User: The target is a scabin-related ADP-ribosyltransferase from Morganellaceae.

Target sequence: MAGGKGNKGEITYRGDTRGPDEIFNEGFKPRGTSTDLYKHTLDNQNPPSNFVSTSSSQGVAAEFGSEFYTSNGYVYAIKDRKGIGIDVNAALGRSSPHASEVEIAFPGGIKSDNILGVSPINEKGDFVGHTILNPKYYGN

Starting nanobody, numbered sequentially along the chain: QVQLVESGGGLVQAGGSLRLSCAASGSISGIFLRGWYRQAPGKQRELVAAILINGDTKYADSVKGRFTLSRDNAKNTVYLQMNSLKPEDTAVYYCNVIKTYDYWGQGTQVTVSS

The two are predicted to dock like this:
Amino acid sequence: MAGGKGNKGEITYRGDTRGPDEIFNEGFKPRGTSTDLYKHTLDNQNPPSNFVSTSSSQGVAAEFGSEFYTSNGYVYAIKDRKGIGIDVNAALGRSSPHASEVEIAFPGGIKSDNILGVSPINEKGDFVGHTILNPKYYGN
Amino acid sequence: QVQLVESGGGLVQAGGSLRLSCAASGSISGIFLRGWYRQAPGKQRELVAAILINGDTKYADSVKGRFTLSRDNAKNTVYLQMNSLKPEDTAVYYCNVIKTYDYWGQGTQVTVSS
């Protein structure tokens, strides 16, 4: 498939239950080495994917960060400094199995200095508490 | 698709006041952060004041009680009222909006003389 690369400098969002003490230090690491984007969208563990998922939608990120509205979590804002994120719907076209997720997939994961900050969410997916800015992002 | 136009900077004596304005064009719904940063020569850019995604306002400790962030939704504009200015407030002040991109204004110089 041709195309699908995201725009340089674009902000995307990732929901996750792991907090900023870990994520601002470690970034988001891939599960494995598979570069099969289609299989990644179906099951990112079999084979373990080289892609880390984000969404262009804050609401979708909140859905994932709350584990589909069952827990508290976090939404991270991520800057694609080099334009390496892959717009999954553009890349897979009609074959994209979860188009409503508006996924931007990051090959090789997301380094901590590309994470702008994080906002806590409650189990309803509402943004609650204070946004925390990542000093590693602003130190670059 | 968002454009930011800053105004209100200049030269002022210590103890004086300035009001910075940042007018935004385009849609600003879904803002992760909107506010002001500053950068003095040889220093890192630092947050001054911002409206956060949850609606709260955050201030840098160095400006609390002296600076006030406000907004005029009809004009799609945020203001930074800077009172009791000190020479250490001297910097280029940048309007910032984080949405689909990390949008920055051109910067406006604030110089506080003793």

Expert: All structures and binding outcomes here are computed rather than measured.

User: Should I53->T + Y101->E in the binder be avoided?

Expert: Yes, predicted binding drops sharply. In the starting design, CDR2's I53 rests against target F127, while CDR3's Y101 lies along target N7, G9 and E10 and hydrogen-bonds to N7. The variant has no reliable placement on the target. Both substitutions remove hydrophobic surface, and glutamate may also repel E10. The starting design remains the reference.

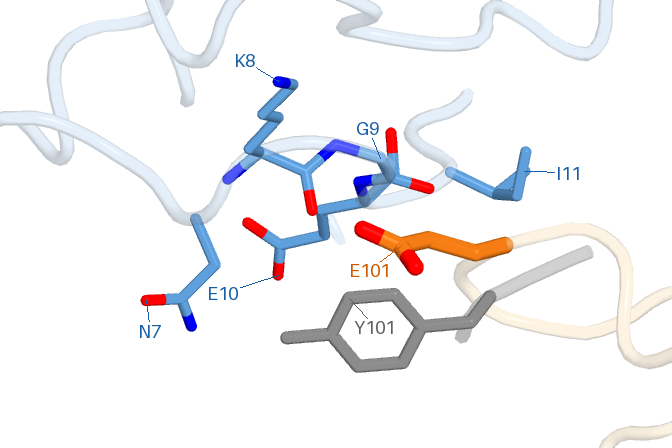
Y101->E near target N7, G9 and E10, overlaid on the reference pose, with the old side chain gray, the new one orange and target residues blue. The close-ups each come from a single predicted structure, whose polar contacts are dashed; the description keeps to bonds found in a majority of the models.

User: Does N54->K + I98->L make the binder stickier?

Expert: No, it is predicted to be far less sticky. N54 in CDR2 hydrogen-bonds to the backbone of target G129, and I98 in CDR3 sits against target I11 and L116. No convincing complex emerges after the change. Lysine may be too long for that bond, or leucine's different branching may fit poorly.

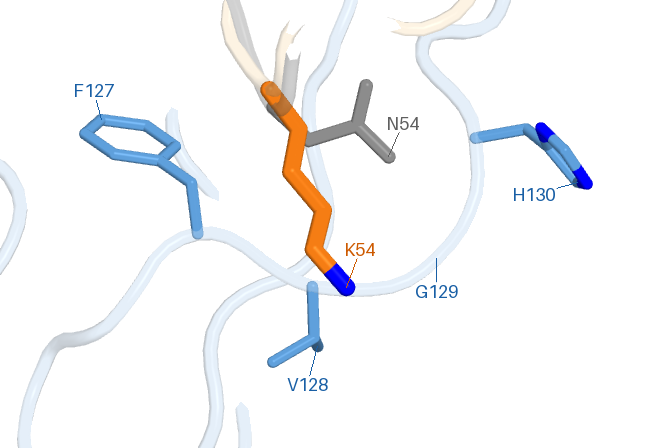
N54->K beside target F127, V128, G129 and H130.

User: Is F32->W + L33->S predicted to improve on the reference?

Expert: Yes, it is an improvement and becomes the reference. In CDR1, W32 keeps the phenylalanine's contacts with target Y13, A77, G117 and T131 and adds V118, while S33 gives up leucine's contact with target L133. Binder I53 now reaches target Q58, and binder N54 touches and hydrogen-bonds to T131. Hydrogen bonds from binder Y37 to target Y138 and binder D102 to target Y137 disappear. The larger ring plausibly covers the target's strands better, though neither substitution is tested alone.

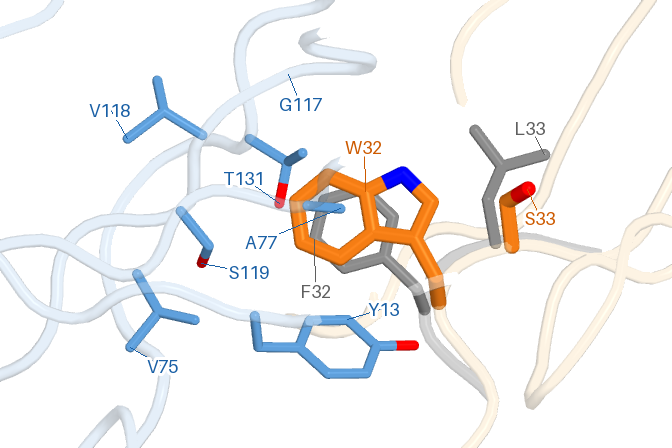
F32->W + L33->S with target Y13, A77, G117, V118 and T131.

User: Should G30->A + D102->N be avoided?

Expert: Yes, computed binding falls steeply. The backbone of G30 in CDR1 hydrogen-bonds to target Q58, and D102 in CDR3 forms a salt bridge with target K79. The variant cannot be placed with confidence. Neutral asparagine cannot keep the salt bridge, which may explain the loss, although alanine could also restrict the loop.

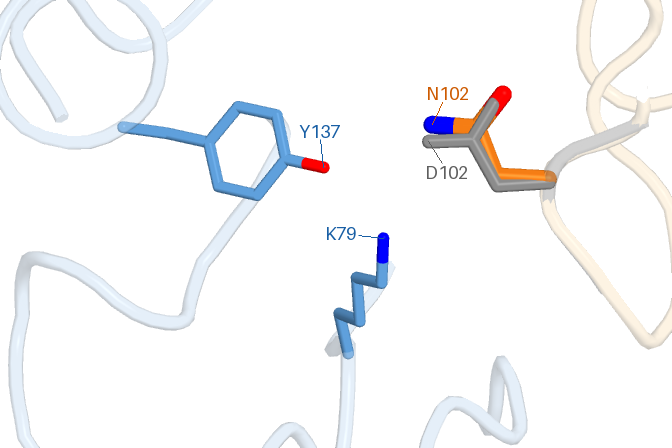
D102->N near target K79 and Y137, overlaid on the reference pose.

User: Does K99->I + T100->N make it stickier?

Expert: Yes, it is predicted to be stickier, and both substitutions join the reference. These CDR3 positions keep their backbone hydrogen bonds, from 99 to target Y13 and from 100 to the backbone of target I11. Binder I53 loses its contact with target Q58. The contacts do not explain the gain.

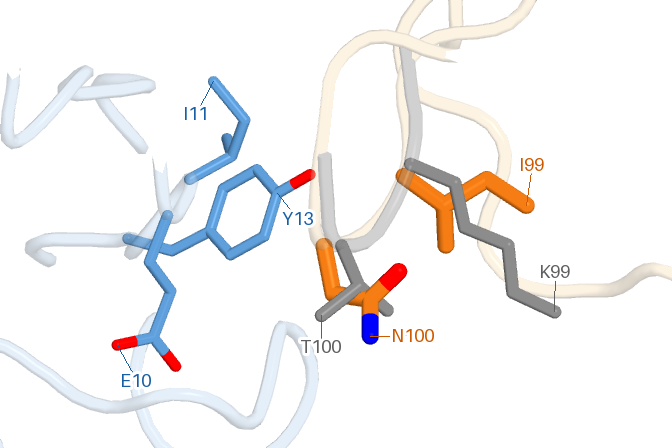
K99->I + T100->N alongside target E10, I11 and Y13.

User: Is I53->G + D102->K an improvement on this reference?

Expert: No, it is a large predicted step backward. Glycine removes the side chain that meets target F127, and lysine puts a positive charge where aspartate pairs with target K79. Lost packing and repulsion are both plausible, but there is no dependable bound structure to check.

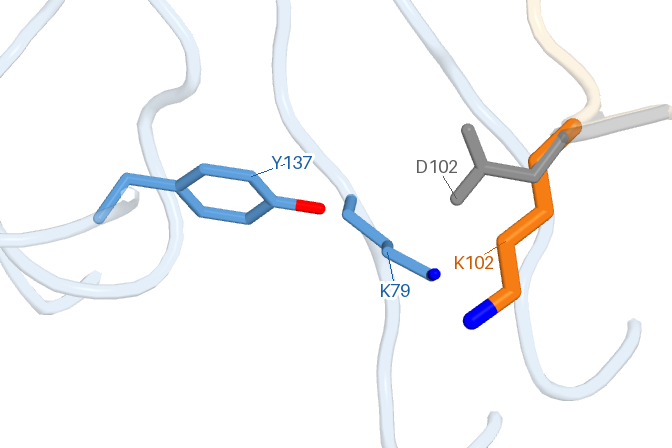
D102->K near target K79 and Y137, superimposed on the reference pose.

User: Should I53->V + D102->P be avoided?

Expert: Yes, expected binding is much weaker, and the binder's position becomes uncertain. Valine has less reach toward target F127. Proline offers no charge to target K79 and may also distort the CDR3 backbone.

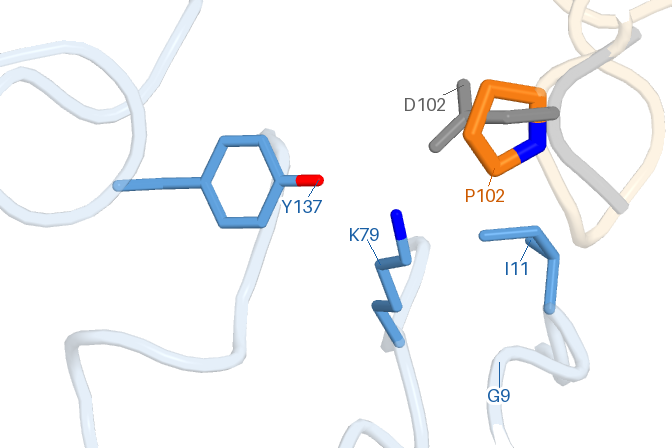
D102->P with target I11, K79 and Y137, laid onto the reference pose.

User: Does N54->R + D102->T make the binder stickier?

Expert: No, it is modelled as far less sticky, with no clear binding arrangement. The reference's N54 nestles among target F127, H130 and T131, hydrogen-bonding to T131 and the G129 backbone. Arginine may crowd that loop, while threonine forfeits the salt bridge to target K79.

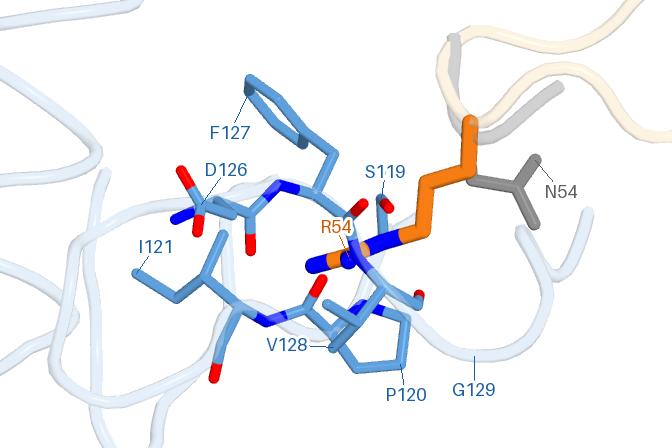
N54->R near target S119, F127, V128 and G129, overlaid on the reference pose.

User: Is L52->F + N54->D predicted to be an improvement?

Expert: No, it is a big step backward. The binder shifts on the target. Its residue 52 leaves target T131 for I11 and K79, while residue 54 leaves the loop around target G129 to lie against Y137 and Y138, hydrogen-bonding to Y137. Binder W32 picks up target L116, but binder D56 loses target H130. The new contacts apparently cannot replace CDR2's original hold.

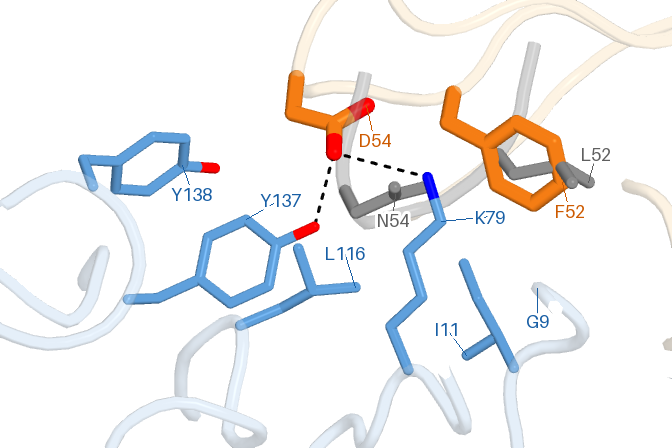
L52->F + N54->D with target I11, K79, Y137 and Y138, the old binder laid onto the new pose.

User: Should D56->Y + Y101->N be avoided?

Expert: Yes, predicted binding drops heavily. In the reference, D56 touches and hydrogen-bonds to target H130, and binder Y101 covers target N7, G9 and E10. The variant yields no trustworthy complex. As with glutamate at 101, losing the aromatic ring may matter, though tyrosine could also be too bulky at 56.

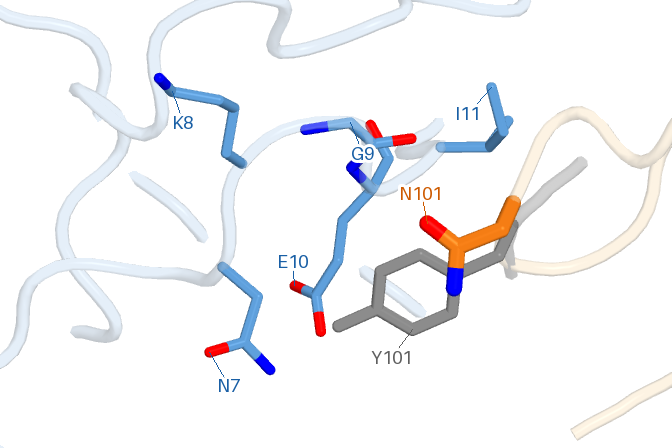
Y101->N beside target N7, G9 and E10.

User: Does D56->L + N100->K make it stickier?

Expert: No, it is computed to be much less sticky. L56 only grazes target G129 and H130, without aspartate's hydrogen bond. K100 keeps the backbone bond to target I11 and adds contact with E10. Binder W32 trades target Y13 for L116, and binder N54 loses its packing against target H130 and T131. A loosened CDR2 may outweigh anything lysine gains near E10.

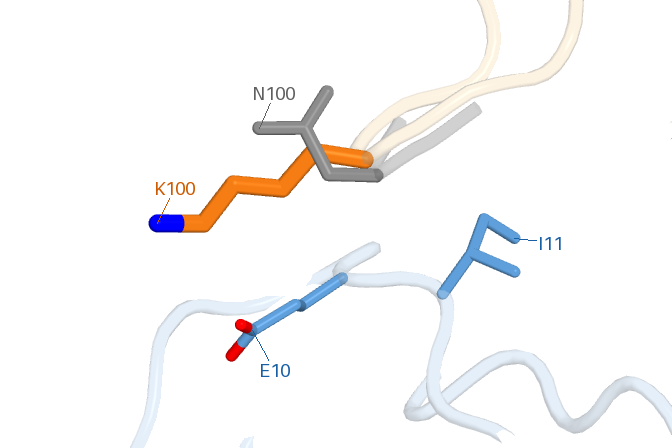
N100->K next to target E10 and I11.

User: Is K58->Q + D102->E an improvement on the reference?

Expert: No, it is a predicted step backward. Binder residue 58 moves from target L133 to H130. E102 keeps the salt bridge to target K79 and gains packing and a hydrogen bond with Y137. Binder W32 adds target L116 and a hydrogen bond to S119, and binder Y37 bonds to target Y138 again. However, binder N54 loses its contacts with target H130 and T131. Retaining the negative charge may be why this variant suffers less than the earlier ones that change D102.

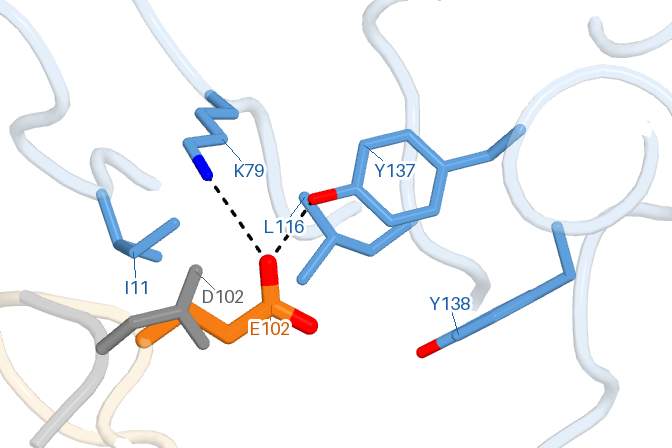
D102->E among target K79, L116, Y137 and Y138.

User: Should I53->L + D102->Y be avoided?

Expert: Yes, modelled binding is far weaker, and no bound position is well supported. Leucine stays hydrophobic but presents a different shape to target F127. Tyrosine removes the charge that pairs with target K79, which seems the likelier cause.

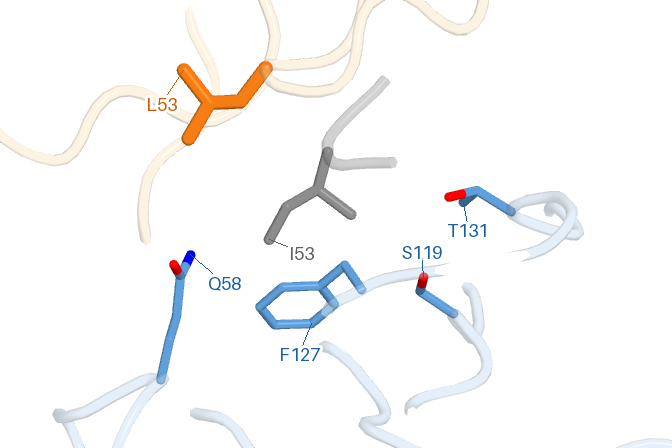
I53->L near target Q58, S119, F127 and T131, superimposed on the reference pose.

User: Does K58->V + N100->T make the binder stickier?

Expert: No, it is expected to be far less sticky. V58 loses lysine's contact with target L133 and finds no lasting replacement, and binder N54 slips off target H130. The restored T100 keeps the backbone bond to target I11. Lysine's reach may matter, or the reversion may undo some of the earlier gain.

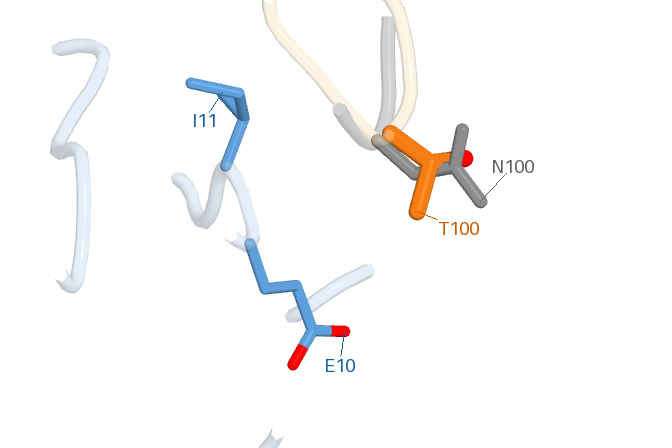
N100->T beside target E10 and I11.

User: Is G30->Y + N54->S predicted to be an improvement?

Expert: No, it is a step backward. Y30 preserves the backbone bond to target Q58. S54 hydrogen-bonds to target S119, T131 and the V128 backbone and still touches H130, but lacks asparagine's G129 bond and its packing against F127 and T131. Serine may fill this site less well, though the tyrosine could share the blame.

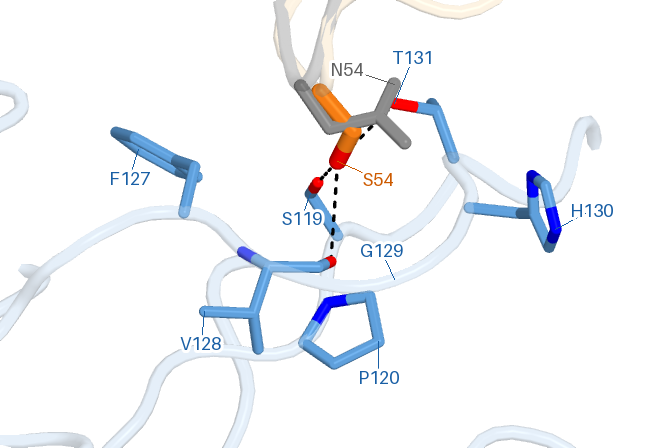
N54->S with target S119, F127, V128, H130 and T131.

User: Should N54->H + I99->P be avoided?

Expert: Yes, predicted binding falls sharply, leaving no credible placement. Histidine may not reproduce asparagine's bonds to target G129 and T131. Proline, rigid and lacking a backbone NH, may disrupt the backbone bond from binder I99 to target Y13.

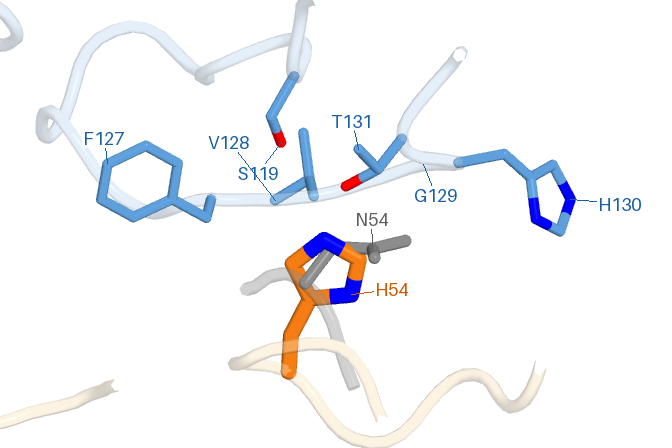
N54->H near target F127, G129, H130 and T131, overlaid on the reference pose.

User: Which design is best overall?

Expert: The one carrying F32->W + L33->S + K99->I + T100->N. It is predicted to bind far better than the start, with moderate confidence in its interface.

Final sequence: QVQLVESGGGLVQAGGSLRLSCAASGSISGIWSRGWYRQAPGKQRELVAAILINGDTKYADSVKGRFTLSRDNAKNTVYLQMNSLKPEDTAVYYCNVIINYDYWGQGTQVTVSS

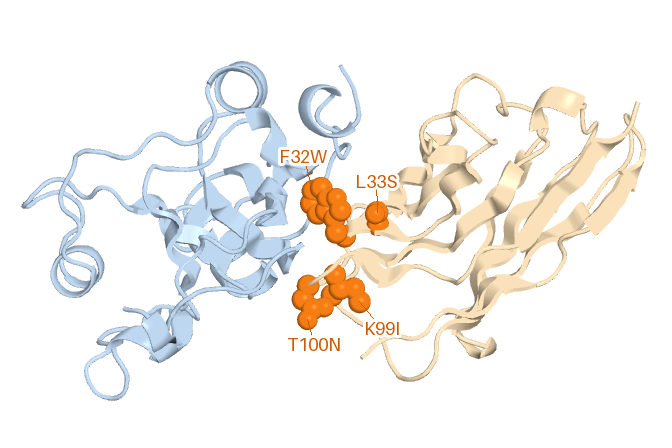
The final complex, with the target pale blue, the binder pale orange and side chains that differ from the start as orange spheres.

User: What does this target want from a binder?

Expert: The predictions favor a large aromatic at binder position 32, against the target's strands. In CDR2, they favor hydrophobic L52 and I53 on target T131 and F127, compact hydrogen-bonding N54 and D56 along target G129 to T131, and a long K58 reaching target L133. In CDR3, they favor hydrophobic I98 on target I11 and L116, aromatic Y101 along target N7, G9 and E10, and negatively charged D102 facing target K79. Binder G30, I99 and N100 add backbone hydrogen bonds.

They argue against removing the binder's charge at 102, putting bulky or charged residues at 54, replacing I53, D56 or Y101, and introducing proline at 99 or 102. Every variant pairs two substitutions, so each single-position preference remains an inference.